# Reading an Interface: A Nanobody Against PhzF

The target is the phenazine biosynthesis protein PhzF from Actinomycetes, possibly shown here as one domain only.

Target sequence: MRRSLRFSQVDVFAPHAWMGNPVAVVHDADELDDVTLAALARWTNLSETTFLLRPTTEEADYRLRIFTPAGELPFAGHPTLGSAHAWLAAGGTVKGDSIVQECGIGLVPVKPACYSPQ

Starting nanobody, numbered sequentially along the chain: QVQLVESGGGLVQAGGSLRLSCVVSGSTLDGNIVGWYRQAPGKQRELVAAILSRDIELYVDSVKGRFTISKDNAKKTVYLQMNSLKPEDTADYFCNLVSYYRPGLNVWGQGTQVTVSS

Folding the sequences together gives this model.
Amino acid sequence: MRRSLRFSQVDVFAPHAWMGNPVAVVHDADELDDVTLAALARWTNLSETTFLLRPTTEEADYRLRIFTPAGELPFAGHPTLGSAHAWLAAGGTVKGDSIVQECGIGLVPVKPACYSPQ
Amino acid sequence: QVQLVESGGGLVQAGGSLRLSCVVSGSTLDGNIVGWYRQAPGKQRELVAAILSRDIELYVDSVKGRFTISKDNAKKTVYLQMNSLKPEDTADYFCNLVSYYRPGLNVWGQGTQVTVSS
């Protein structure tokens, strides 16, 4: 069976394109190995490329891995906001009062005001 | 050296189909991510689709279900089958290759124009 993955590019920071810093978000990326994650980040050649994964704990809504073309980061604010936005747009359902992201620094709550469009 | 040559662009009516080809010379397909970008007049270049290891396919939402990426390893060719074309698909389509194992290897083709008339 051919496997196809969903890919979003999100520009959540600026009302104007010259101020934005888009992030690429790869959905349902659990089966991609580390070499592929790094190569995809180089292929997009954006500041960050992120990968949405199943969480390892019931407390999180999703797990996120964040890559630059040069390597993985345990956390970064800009990619966190872009990934939360993409996750919601793809039909993600928040378990509690806010999104809880599992990443390299542990569990990070993402406040609704940070990812909700006006 | 690694070179990419796109072909298959042209003028087509809305609802029609086109098949783009990207012929890779100087490398095999399997060591690389190969995929497609497009750039419409006055817009930023955007990701369209890529084919990864183990033939995992990656699509942006706007083309998922209408476009299919595939490859022929013997011919060193990556294809983009574009069905149900819309005027919004009008763009220059570029093939891009990034190595899994050589971080500095990032190669672009010259592009092929697709124009979808209403």

Every structure below is a computed model, and whether each change helps or hurts binding is likewise a computed prediction that no experiment has checked.

## CDR3 and CDR1 against the target's helices

The first mutant carries the substitution Y100K, in CDR3 of the binder. It is predicted to be advantageous, so K100 is carried forward and this mutant becomes the incumbent, the best design so far. In the starting design, Y100 lies against V35, T36 and A39 of the target, and its backbone hydrogen-bonds to R42. K100 keeps all three packing contacts, loses the R42 bond and gains a hydrogen bond to T36. A plausible reason is that lysine offers both a long greasy chain for the helix surface and a polar tip for the threonine. Some CDR2 contacts shift too, including a new backbone-to-backbone bond between D55 and the target's R3, so the T36 bond may not be the whole story.

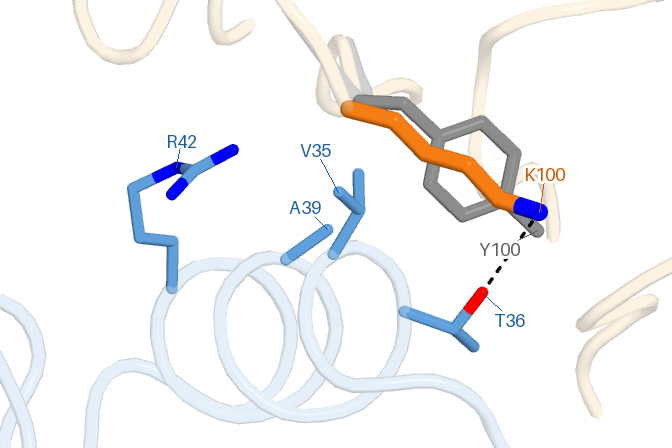
Close-up of Y100K, with the old side chain in gray, the new one in orange and the target's V35, T36, A39 and R42 in blue. In every panel, a dashed line is a polar contact in that particular model; the text follows the consensus of the predictions, so the two can differ.

The next mutant tests V34I, in CDR1. The substitution is predicted to be tolerated, with binding about the same, and the incumbent keeps V34. This residue sits at the margin of the interface, making only slight contact with the target's W43, and I34 does no more. Isoleucine is simply a slightly larger greasy side chain, and the extra bulk seems to find nothing new to touch.

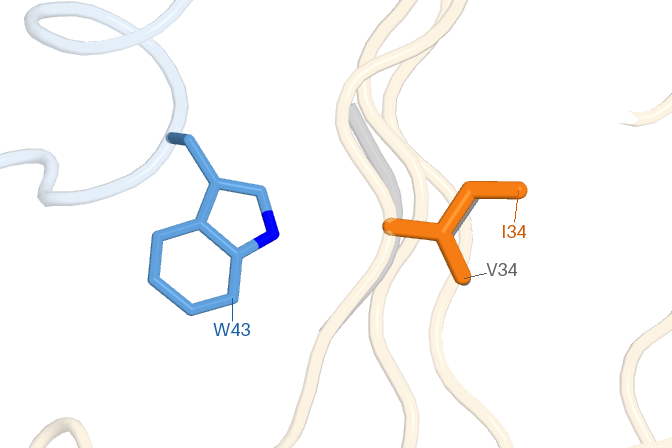
Close-up of V34I beside the target's W43.

N96L returns to CDR3. Predicted binding is essentially unchanged, and N96 stays in the incumbent. N96 meets W43 in three ways: its backbone hydrogen-bonds to the tryptophan, it forms a further hydrogen bond to it, and it packs against it. L96 keeps the backbone bond and the packing but, having no polar group in its side chain, loses the other bond. Perhaps leucine's greasier contact with the tryptophan makes up for that loss.

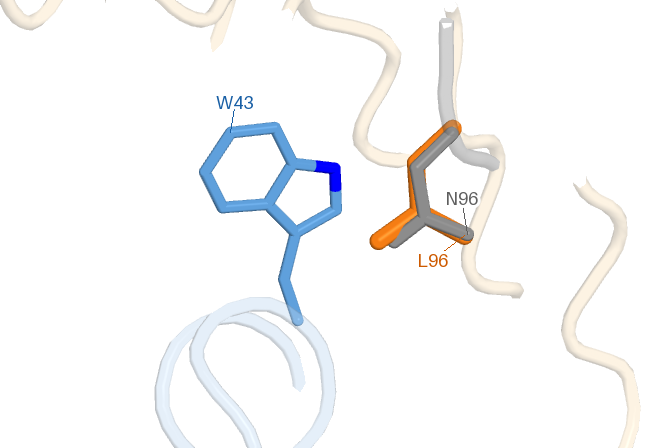
Close-up of N96L beside the target's W43.

## CDR2 position 57 and the outer part of CDR3

E57F replaces a charged CDR2 residue with an aromatic one. The substitution is predicted to boost binding, and F57 joins K100 in the incumbent. E57 packs against the target's R2 and forms a salt bridge with it, while its backbone pairs with R3 and L5 on a target strand. F57 gives up the salt bridge but keeps the packing and both backbone pairings, and the binder's Y59 gains a hydrogen bond to R2. One inference is that a broad aromatic ring suits the long arginine side chain at least as well as an opposite charge does.

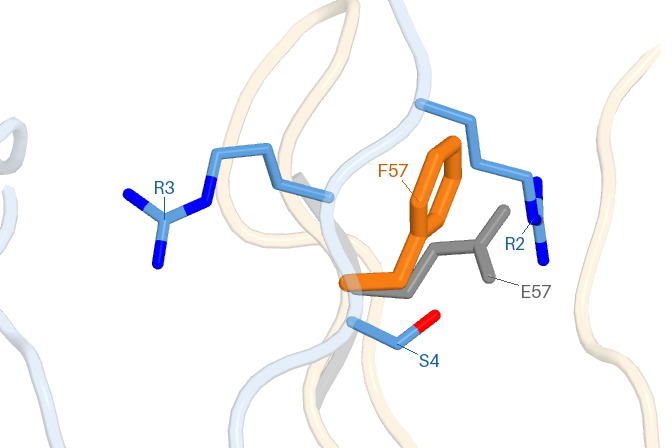
Close-up of E57F with the target's R2, R3 and S4.

S99N enlarges a small polar residue in CDR3. It is predicted to be tolerated, leaving binding about where it was, and S99 is retained. The only contact at this position is a hydrogen bond from the binder's backbone to the target's R42, and N99 makes the same one. Since the side chain itself touches nothing on the target, exchanging one polar group for another would be expected to matter little.

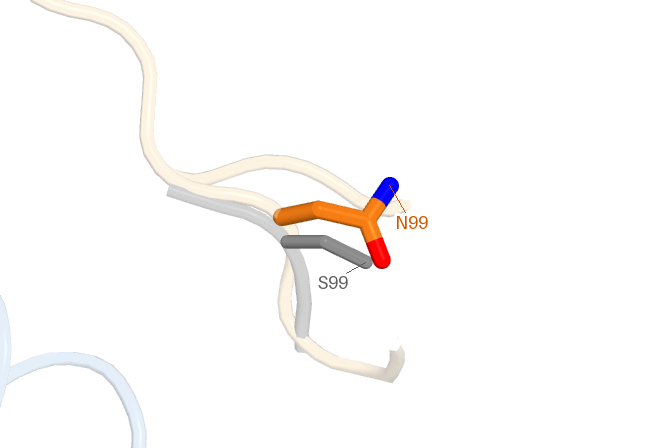
Close-up of S99N, where no target residue is close enough to be drawn.

P103Y puts a large aromatic residue near the end of CDR3. No real change in binding is predicted, and the incumbent keeps P103. Proline packs against the target's R42, and so does tyrosine. The larger ring adds no further contact, which probably explains why its size earns nothing here.

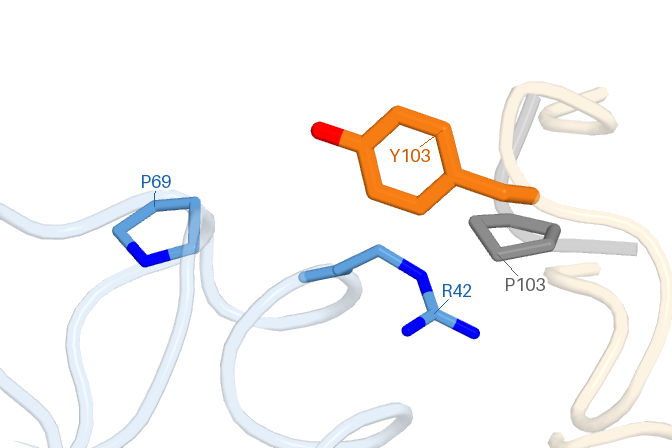
Close-up of P103Y with the target's R42 and P69.

F57T goes back to the CDR2 position that now holds phenylalanine. This substitution is predicted to diminish binding, so F57 stays. T57 keeps the backbone pairing with R3 and L5, and its side chain adds a hydrogen bond to the backbone of R3. Yet it no longer packs against R2, and two neighboring bonds to R2, from Y59 and from the backbone of I69, disappear. Threonine is probably too small to cover the arginine as the ring does, and the new bond does not appear to compensate.

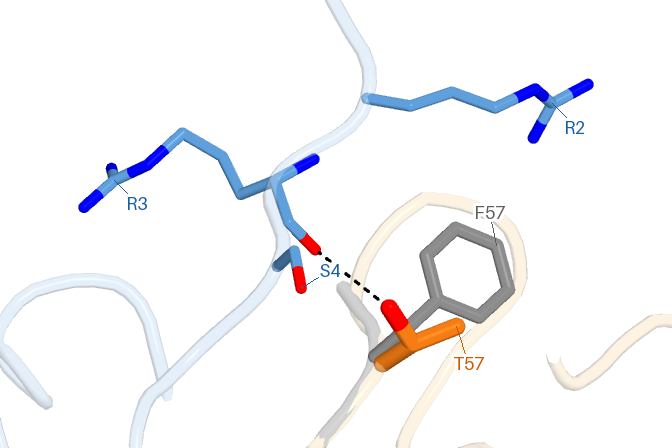
Close-up of F57T with the target's R2, R3 and S4.

F57M tries a long, flexible, greasy side chain at the same place. It too is predicted to be damaging, and F57 remains in the incumbent. The backbone pairing with R3 and L5 survives, but the packing against R2 is lost, along with Y59's hydrogen bond to R2. Methionine is hydrophobic and fairly large, so greasiness alone does not seem to be enough; the flat aromatic face may be what counts.

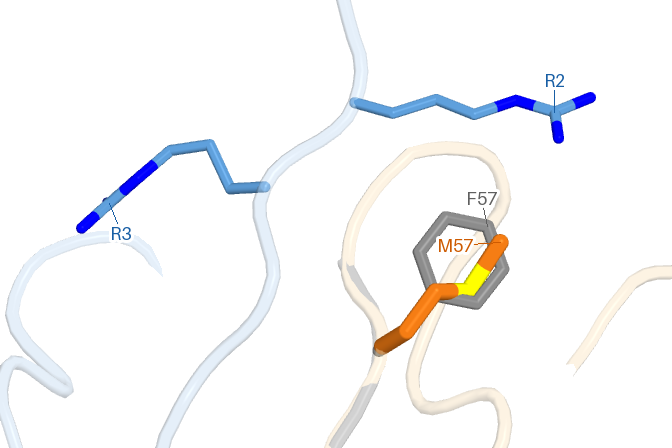
Close-up of F57M with the target's R2 and R3.

## The W43 contact and the CDR2 strand

N96T revisits the CDR3 residue facing W43. It is predicted to be advantageous, and T96 now joins K100 and F57 in the incumbent. T96 still packs against W43 and hydrogen-bonds to it, but the bond from the binder's backbone at this position is gone. Other contacts thin out as well: Y37 loses its hydrogen bond to the backbone of W43, L58 its packing against L40, and K100 its packing against A39. A list of contacts that mostly shrinks does not explain a gain, and it is better to leave the cause open than to invent one.

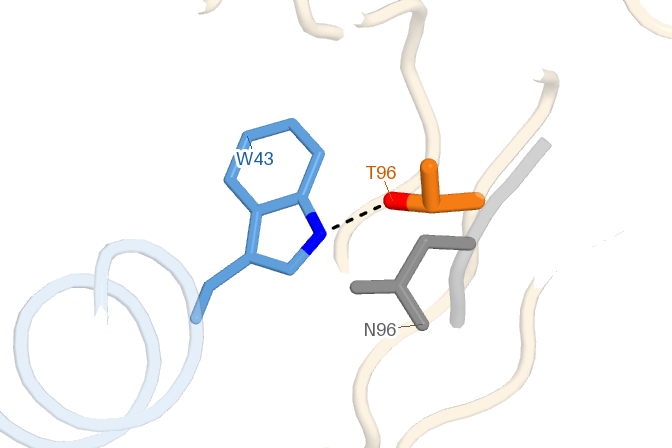
Close-up of N96T beside the target's W43.

D55N removes a negative charge from CDR2 while barely altering the side chain's size. Binding is predicted to stay about the same, and D55 is kept. Both residues pack against the target's M1 and pair backbone-to-backbone with R3. Aspartate forms no salt bridge with the target here, so its charge is probably doing little for the interface.

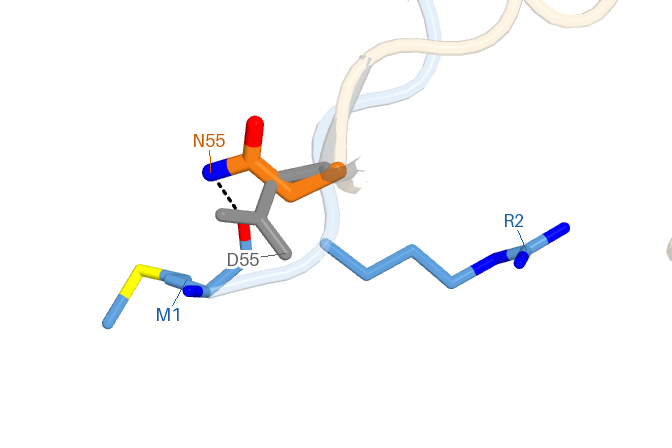
Close-up of D55N with the target's M1 and R2.

L58I exchanges one greasy CDR2 residue for another with the same number of atoms. Even so, the substitution is predicted to be severely damaging, and L58 stays. Leucine packs against L5, F7 and V26, a hydrophobic patch on the target's strands. I58 holds on to L5 only, and the neighboring V60 loses its packing against F7. As the two side chains differ only in where they branch, the likely reason is shape: isoleucine's does not fill the same space.

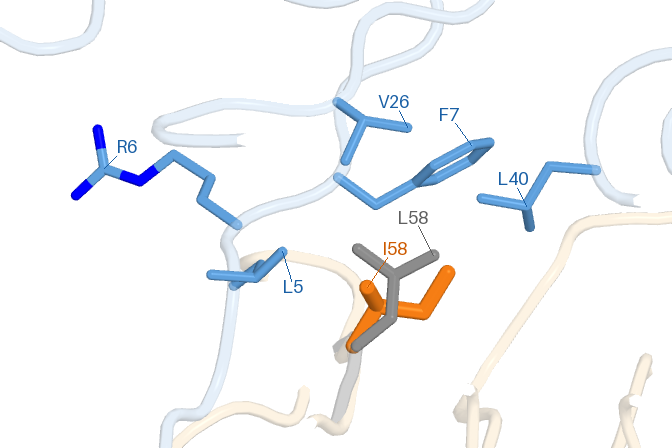
Close-up of L58I with the target's L5, R6, F7, V26 and L40.

Y59F strips the hydroxyl from the neighboring CDR2 residue. It is predicted to be tolerated, with no clear shift in binding, and Y59 is retained. Tyrosine and phenylalanine alike pack against the target's S4, and each pairs through its backbone with L5 and F7. In the incumbent as it now stands, the hydroxyl has no listed bond to the target, so its removal plausibly costs nothing.

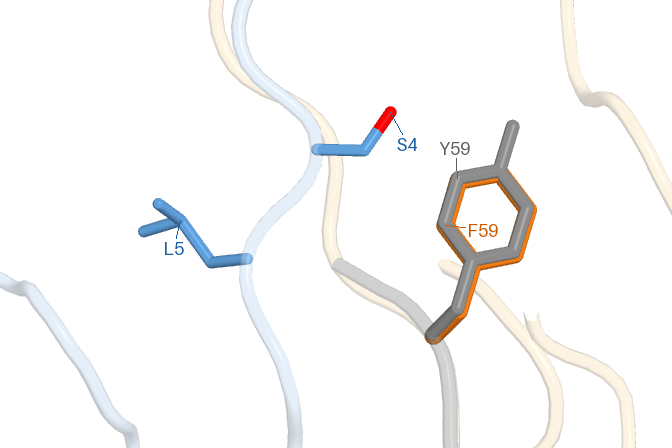
Close-up of Y59F with the target's S4 and L5.

## The CDR3 tip and the middle of CDR2

V98M lengthens a greasy residue in CDR3. Predicted binding holds steady, neither clearly better nor worse, and V98 remains. Valine packs against W43 alone, whereas M98 also reaches A39 and R42, and Y37 regains its hydrogen bond to the backbone of W43. More contacts would suggest a gain, but none is predicted. One possible reason is that holding the flexible methionine chain in place offsets what it touches.

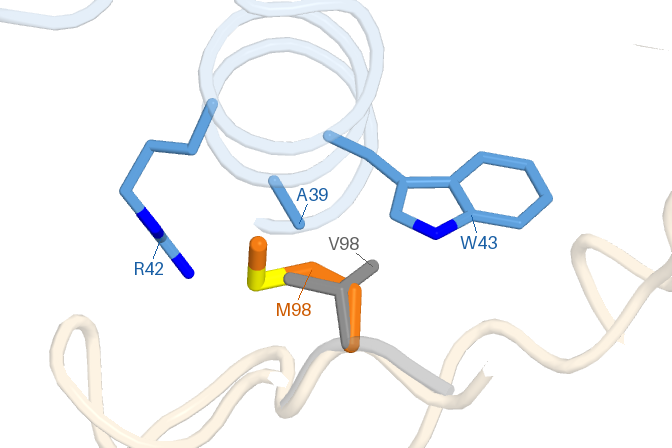
Close-up of V98M with the target's A39, R42 and W43.

K100D swaps a long positive side chain for a short negative one. The substitution is predicted to diminish binding greatly, so the incumbent keeps K100. Lysine packs against V35 and T36 and hydrogen-bonds to T36; D100 retains only the packing against V35. Aspartate is probably too short to serve T36 while also covering the helix.

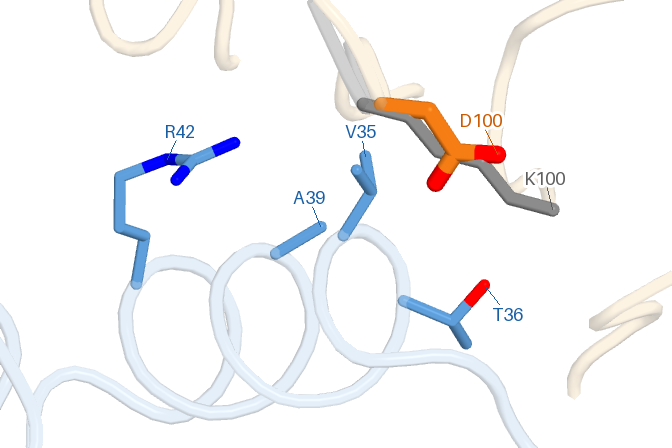
Close-up of K100D with the target's V35, T36, A39 and R42.

L58F brings an aromatic ring to the CDR2 position that faces the hydrophobic patch. It is predicted to be highly damaging, and L58 is kept. F58 packs against F7 but loses L5 and V26. The disturbance spreads: Y59 loses its packing against S4 and its backbone pairing with both L5 and F7, while L52 gains only a contact with L5. The ring is likely too bulky for the space that leucine occupies.

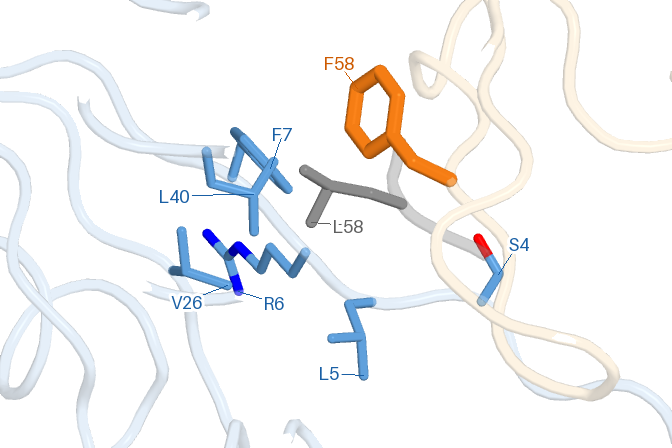
Close-up of L58F with the target's S4, L5, R6, F7, V26 and L40.

A50L enlarges a small CDR2 residue that sits against W43. A large loss of binding is predicted, and A50 stays. Alanine packs neatly against the tryptophan, but L50 makes only marginal contact with W43 and L40, and the binder's I33 loses its own packing against W43. The simplest inference is crowding: there seems to be room here for a methyl group and little more.

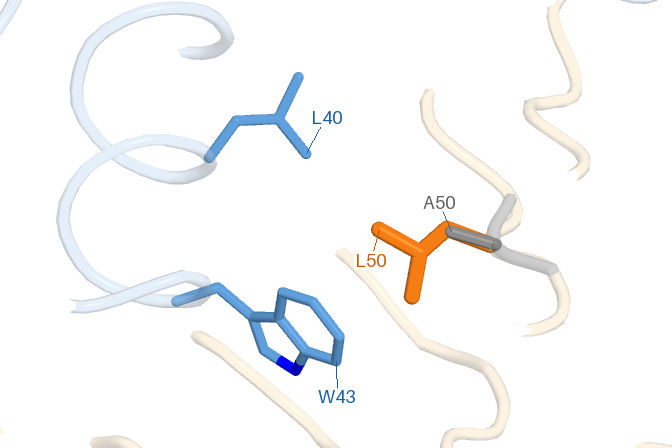
Close-up of A50L with the target's L40 and W43.

L58R places a long, positively charged side chain against the hydrophobic patch. It is predicted to be profoundly damaging, and L58 remains in the incumbent. The whole binder shifts on the target. R58 now packs against D11 and F13, forms salt bridges with D11 and E31, and hydrogen-bonds to the backbone of D28. In exchange, the contacts with L5, F7 and V26 vanish, as do those of D55 with M1 and R3 and of F57 with R2. A charged group is costly to bury among greasy residues, which may be why the original placement is abandoned.

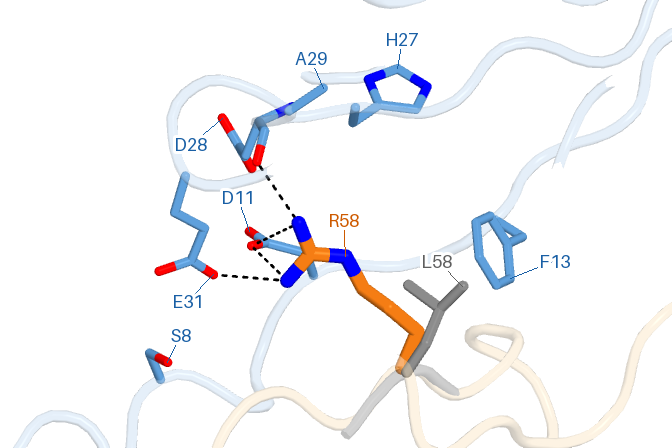
Close-up of L58R, the old binder laid onto the new pose, with the target's S8, D11, F13, H27, D28, A29 and E31.

S99Y puts a large aromatic residue where a small serine sits in CDR3. The substitution is predicted to be tolerated, with binding much as before, and S99 is kept. On paper the contacts get worse: the backbone bond to R42 is lost, Y99 hardly meets that residue, T96 loses its hydrogen bond to W43, and I33 its packing against A39. These losses do not explain an unchanged prediction, so the result is best simply noted.

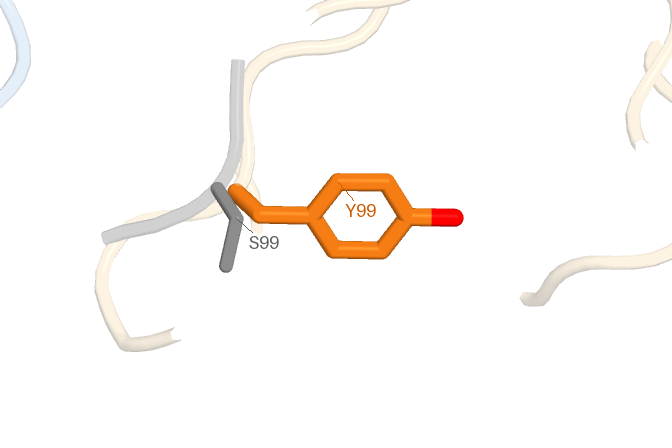
Close-up of S99Y, where no target residue is close enough to be drawn.

The best design overall therefore carries Y100K, E57F and N96T, and it is predicted to bind far better than the starting nanobody.

Best design: QVQLVESGGGLVQAGGSLRLSCVVSGSTLDGNIVGWYRQAPGKQRELVAAILSRDIFLYVDSVKGRFTISKDNAKKTVYLQMNSLKPEDTADYFCTLVSKYRPGLNVWGQGTQVTVSS

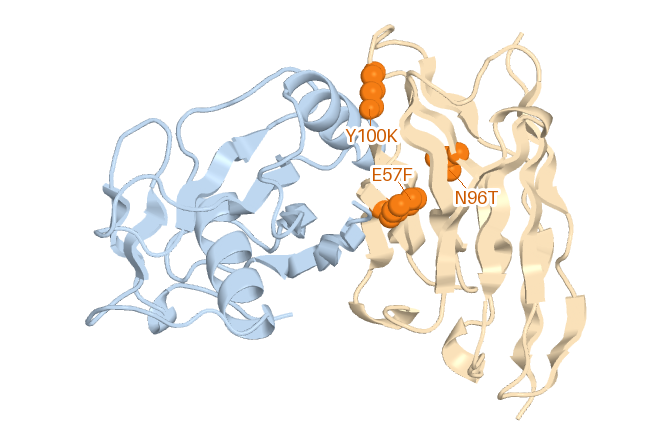
The whole final complex, with the target in pale blue, the binder in pale orange and the side chains that differ from the start as orange spheres.

## What this target wants from a binder

The predictions favor a binder that serves two surfaces at once. On the strand side, CDR2 pairs its backbone with R3, L5 and F7 of the target. Position 58 carries much of the interface and calls for leucine: isoleucine, phenylalanine and arginine are all predicted to be far worse, so greasiness, size and shape all appear to matter. Position 57 favors an aromatic ring over R2, with phenylalanine ahead of glutamate, threonine and methionine.

On the helix side, position 50 should stay small beside W43, as leucine there is predicted to be very costly. Position 100 favors lysine, which can lie along V35 and T36 and bond to T36; tyrosine is predicted to be weaker, and aspartate should be avoided. Position 96 favors threonine over asparagine, for reasons the contacts leave open, while leucine merely matched asparagine.

Positions 34, 55, 59, 98, 99 and 103 accept the substitutions tried, which makes them sensible places to adjust other properties of the nanobody. The broader lesson is to protect the snug greasy contacts first, and not to judge a substitution by counting its contacts: V98M gains some without a predicted benefit, and N96T loses some yet is predicted to be advantageous.